The target was peptide-methionine (R)-S-oxide reductase from Bacteroidota.

Its sequence: MKLKKLFFLLIAAICLQNFSACAQTKAEKPLTDLPPVIQNADEYNELEGTEANVILKKGTERPFTGAYHDFKGKGVFICKQCNLPLFRSKDKFNSGTGWPSFDDVIEGNVEELPDADGQRTEIVCSNCKGHLGHVFRGEGFTDKQTRHCANSASLDFVQQVSVKE

The starting design, a 76-residue minibinder: MKYEEDLKKFKGEFEDLTELLKKPKKSKVFLLQGPNGHKYVNIIEEDGPEATEIPNVKSEEEAVEKVKKYFPELFE

Every structure and binding outcome described here was predicted by computation, not measured.

We begin with P49N, in a binder loop where the proline only grazed the target's T60, E61 and R62. The mutation made predicted binding essentially no different. The asparagine brushed T60 alone, which suggested a peripheral position, and the starting design remained the current lead.

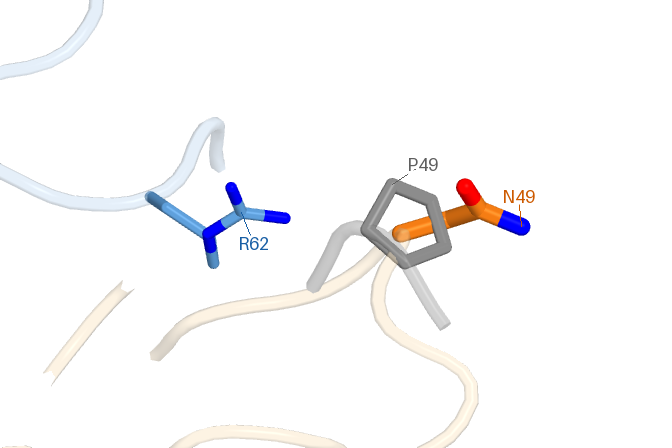
P49N near target R62, with the old side chain in gray, the new one in orange and the target in blue. Throughout, dashed lines are the polar contacts of just the one model drawn; the text follows the consensus of the predictions, so the two can differ.

Next came D6S, F10A and N42I together. In the binder, D6 in helix 1 skimmed the target's R62–T65 stretch, loop residue F10 rested on target F64, and N42 in strand 3 lay against target W99. Given these mutations, the model expected diminished binding. It could not place the variant reliably, so the cause was uncertain, though losing the aromatic contact with F64 may have contributed.

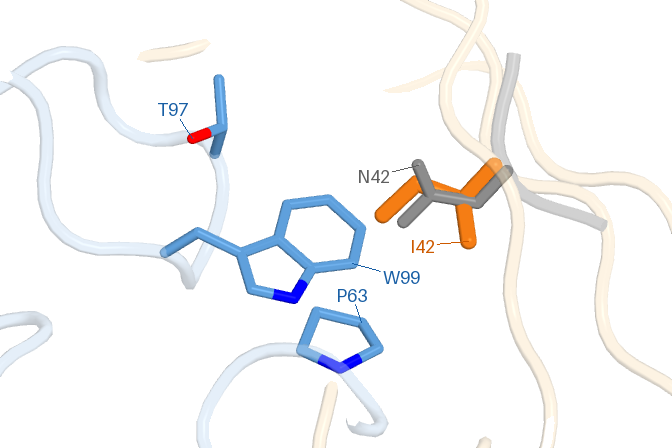
N42I with target P63, T97 and W99.

Y70M replaced a tyrosine in helix 3 that leaned on target Q119. Against the current lead, this variant won on predicted affinity and took its place. The methionine reached target D117 and R120 as well as Q119, and binder F71 settled against D117, although binder Y40 and E50 lost hydrogen bonds to the target backbone. A flexible side chain probably followed this target loop better than a rigid ring.

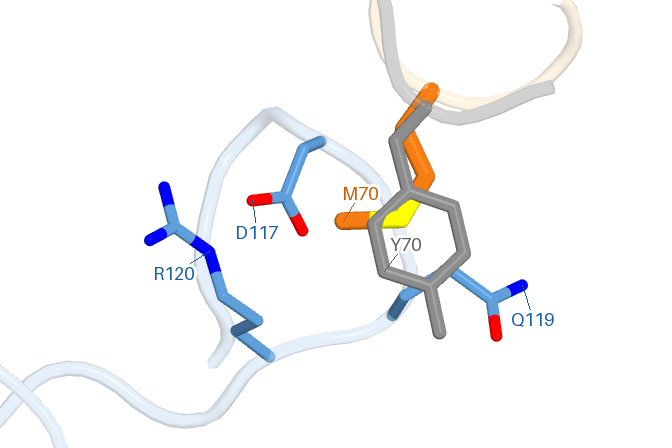
Y70M with target D117, Q119 and R120.

Now consider E53L, in strand 4. The glutamate lay against target W99, hydrogen-bonded through its backbone to R120, and formed a salt bridge with R147, close to the like-charged E139. The predicted effect on binding was strongly detrimental. Leucine kept the W99 and R120 contacts and added target F136, but the salt bridge vanished, as did packing by binder E50 and F71. The extra hydrophobic contact alone apparently could not cover those losses.

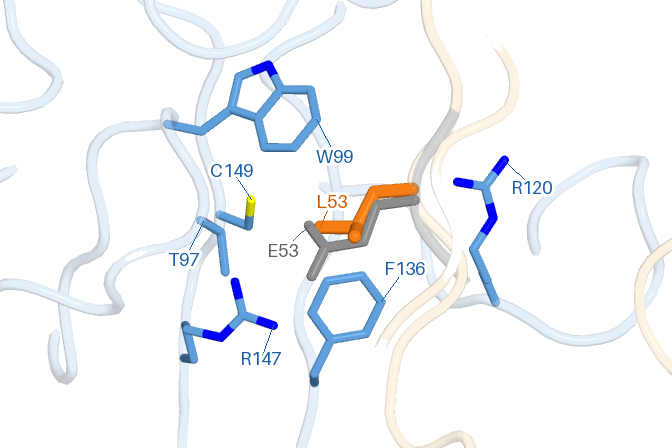
E53L with target W99, R120, F136 and R147.

E53K reversed the charge of that same glutamate, between target R147 and E139. It made predicted binding much weaker, and no dependable complex emerged. Repulsion from R147 plausibly outweighed any attraction to E139.

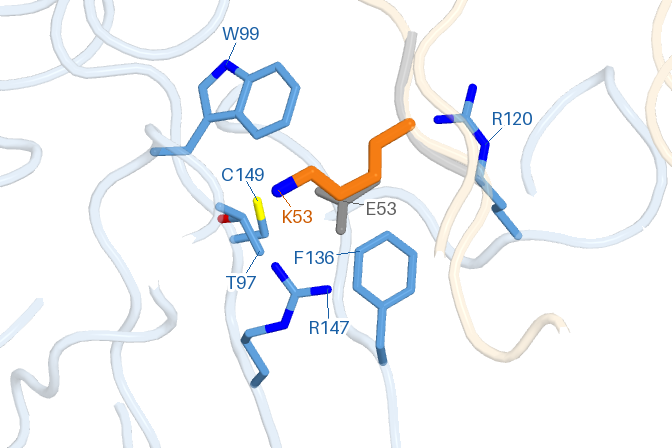
E53K, laid onto the earlier design's pose, with target W99, R120 and R147.

H38Y altered a strand 3 histidine that hydrogen-bonded to target E139 and nestled against both it and F141. Given H38Y, the model expected roughly unaltered binding, so the histidine stayed. Tyrosine preserved those contacts and added a hydrogen bond to target R147, while binder D6 formed a salt bridge with target R62. Why the additions brought no gain was unclear.

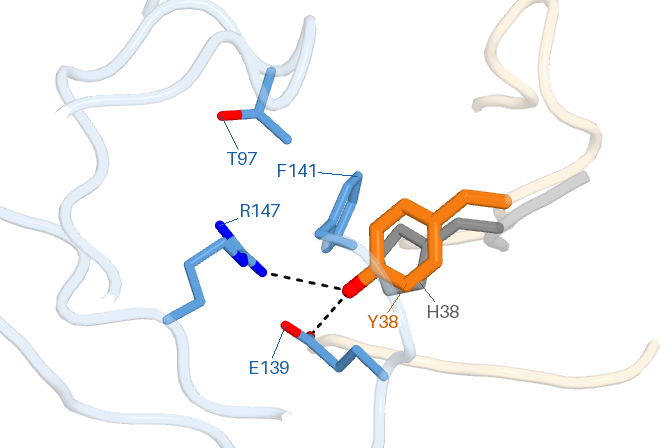
H38Y with target E139, F141 and R147.

H38W put tryptophan in the same spot beside target E139 and F141. Against the current lead, the variant lost heavily on predicted affinity, and its docking was uncertain. Since tyrosine had been tolerated, the broader double ring may have been the difficulty.

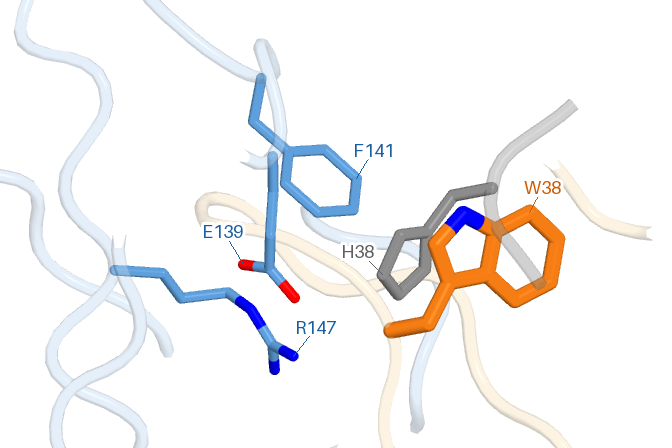
H38W, laid onto the earlier design's pose, with target E139, F141 and R147.

T52E changed a strand 4 threonine that scarcely reached target R120. Its effect on modelled binding was favorable, and it joined Y70M in the current lead. The glutamate formed a salt bridge with R120, which likely outweighed the packing lost by binder E50 and F71. A nearby target charge had gained a complementary partner.

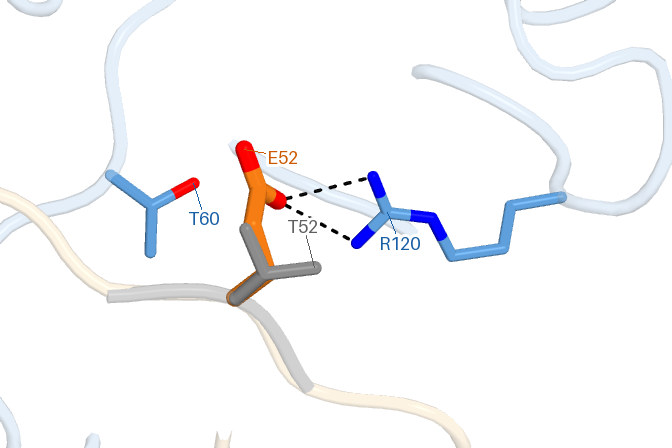
T52E with target T60 and R120.

The next variant combined Y40N, E52D and E53P. Y40, in strand 3, had rested on target T97, while the glutamates paired with target R120 and R147. The combination made predicted binding far weaker, with no trustworthy placement. Proline lacks both a charge and a backbone NH, so it may have disrupted strand 4, but the shorter side chains at 40 and 52 could also have mattered.

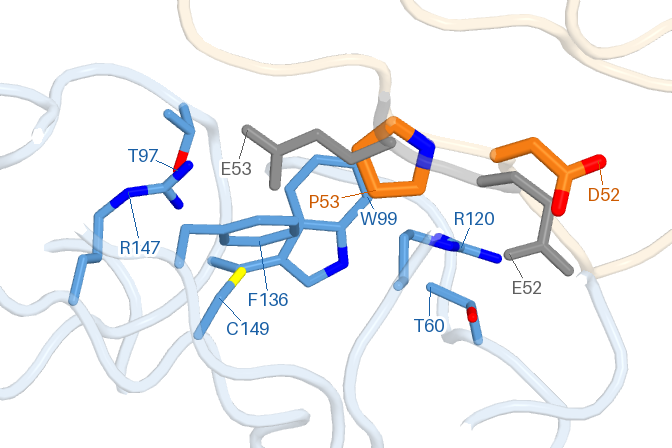
E53P and E52D with target W99, R120 and R147.

Then came A51H, E53Y and K69T. A51, in strand 4, shared a backbone hydrogen bond with target T60 and touched R62; E53 paired with target R147; and K69, in helix 3, grazed target Q119. Given these mutations, the model expected greatly diminished binding. Yet H51 spread across target T60–R62, Y53 lay against W99 and F136 and hydrogen-bonded to E139 and R147, and T69 bonded to Q119. Perhaps these contacts could not replace the salt bridge, or the lost hydrogen bond from binder E50 to target N53.

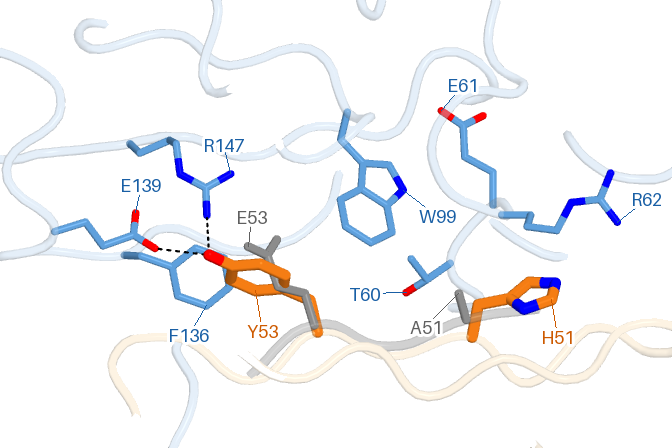
E53Y and A51H with target T60, R62, W99, E139 and R147.

Another variant joined E53Y with K9M and Y40L. K9, in helix 1, had touched target F64 and hydrogen-bonded to its backbone, while Y40 and E53 engaged target T97 and R147. Against the current lead, this variant lost by a wide margin on predicted affinity. Its bound arrangement was unresolved, and no single mutation could be blamed.

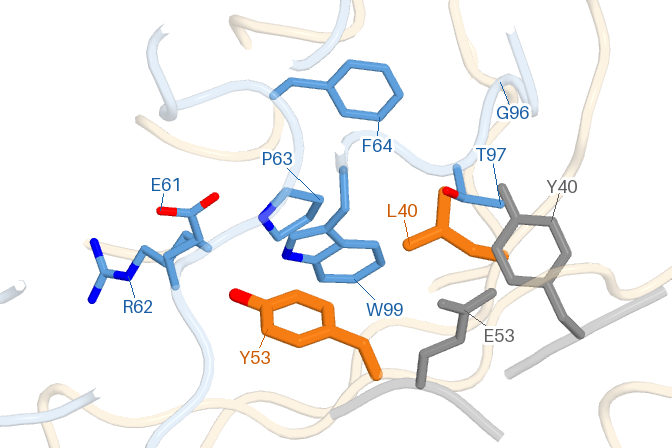
E53Y and Y40L with target F64, G96, T97 and W99.

E53L then returned on its own, removing the partner of target R147 with binder E52 now next door. Its predicted effect was strongly detrimental. Leucine held on to target W99 and R120, but binder N56 lost its hydrogen bond to the backbone of target R137. The neighboring glutamate seemingly could not stand in for the missing one.

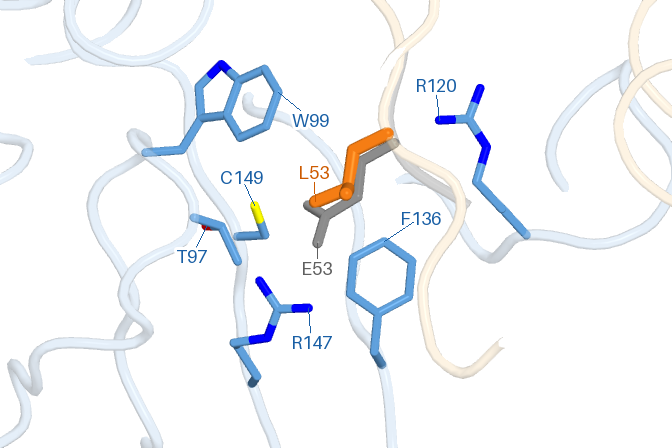
E53L with target T97, W99, R120 and R147.

G34T added a side chain in strand 2, where glycine had made no lasting target contact. It made predicted binding about the same and was not kept. Threonine lightly brushed target S95 and G96, while binder H38 and N56 lost hydrogen bonds, apparently at little net cost.

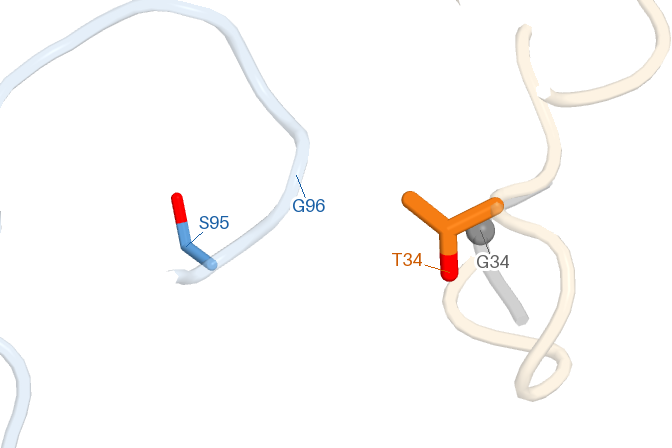
G34T with target S95 and G96.

Now take D6Y, G34T and E53L together. D6 had skimmed target R62–T65, G34 had no steady partner, and E53 held the salt bridge to target R147. Given this trio, the model expected improved binding, and all three entered the current lead. Y6 lay against target P63 and F64, L53 against W99 and F136, and T34 just reached S95 and T97. Binder K9 lost its hydrogen bond to F64, and binder H38 traded its earlier contacts with target E139 for a bond to that residue's backbone.

Alone, G34T had tied and E53L had lost badly, which pointed to Y6, whose ring suited a proline and phenylalanine surface. But D6Y was never tried alone, so the gain may have required the combination.

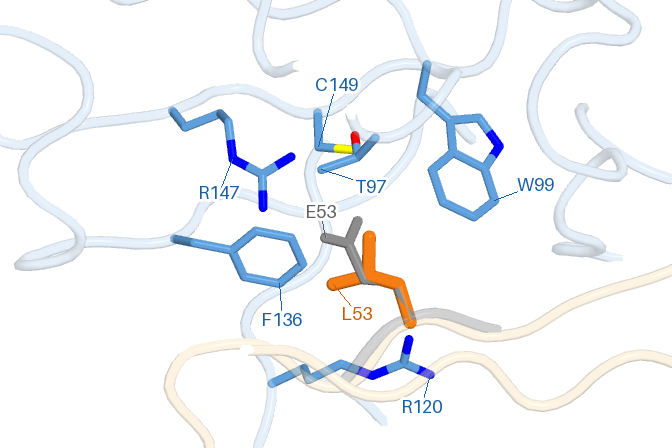
E53L with target W99, F136, R147 and C149.

K9G, I44A and E45K followed. K9 still touched target F64, while in strand 3, I44 rested on target P63 and E45 grazed R62. Against the current lead, the variant lost on predicted affinity. G9 hardly reached F64, and neither A44 nor K45 held a steady contact. Binder Y6 left F64 and, along with M1, met target R62. Thinner coverage of P63 and F64 was a likely cause.

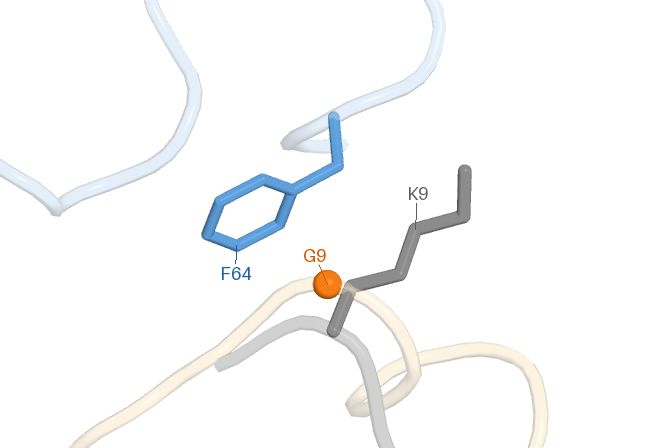
K9G with target F64.

E46L, G48Y and E52N changed two loop residues and strand 4. E46 had no regular target contact, G48 hydrogen-bonded through its backbone to target R62, and E52 paired with target R120. The effect on computed binding was severely detrimental, and the model found no convincing complex. Losing the salt bridge or the glycine's flexibility could have been responsible.

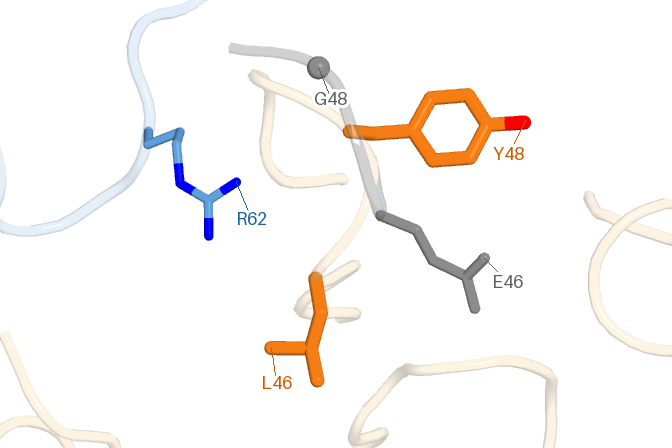
G48Y and E46L with target R62.

The best design overall therefore carried D6Y, G34T, T52E, E53L and Y70M. Its interface was confidently modelled, and its predicted binding was far better than the starting design's.

Its sequence: MKYEEYLKKFKGEFEDLTELLKKPKKSKVFLLQTPNGHKYVNIIEEDGPEAELIPNVKSEEEAVEKVKKMFPELFE

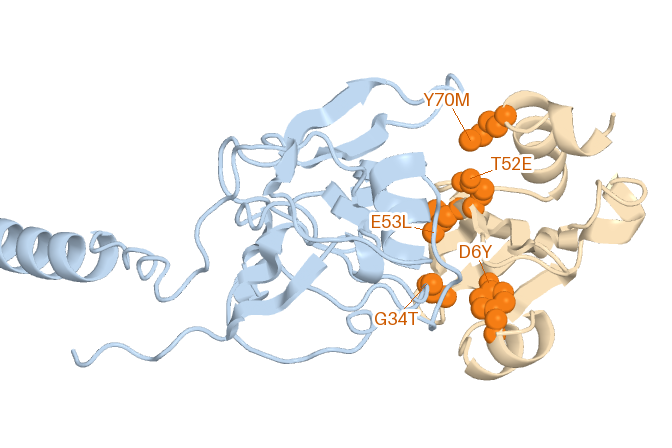
The final complex, with the target in pale blue, the binder in pale orange and side chains changed from the start as orange spheres.

So what did this target want? The predictions favored an acidic residue at binder position 52 for target R120, and a flexible methionine at 70 against D117, Q119 and R120. They also favored covering target P63 and F64 with substantial side chains: aromatics at 6 and 10, supported by K9 and I44. Position 53 did best as glutamate among single mutations, while leucine against target W99 and F136 came out ahead only alongside Y6 and T34. Position 38 accepted histidine or tyrosine, and the best design kept small G48 and A51, whose backbones bonded to target R62 and T60.

The predictions argued against tryptophan at 38, lysine at 53, and giving up the salt bridge to target R147 without compensation. Less certainly, because the mutations came in groups, they also disfavored proline or tyrosine at 53, bulk at 48 or 51, and trimming the side chains that covered target P63 and F64.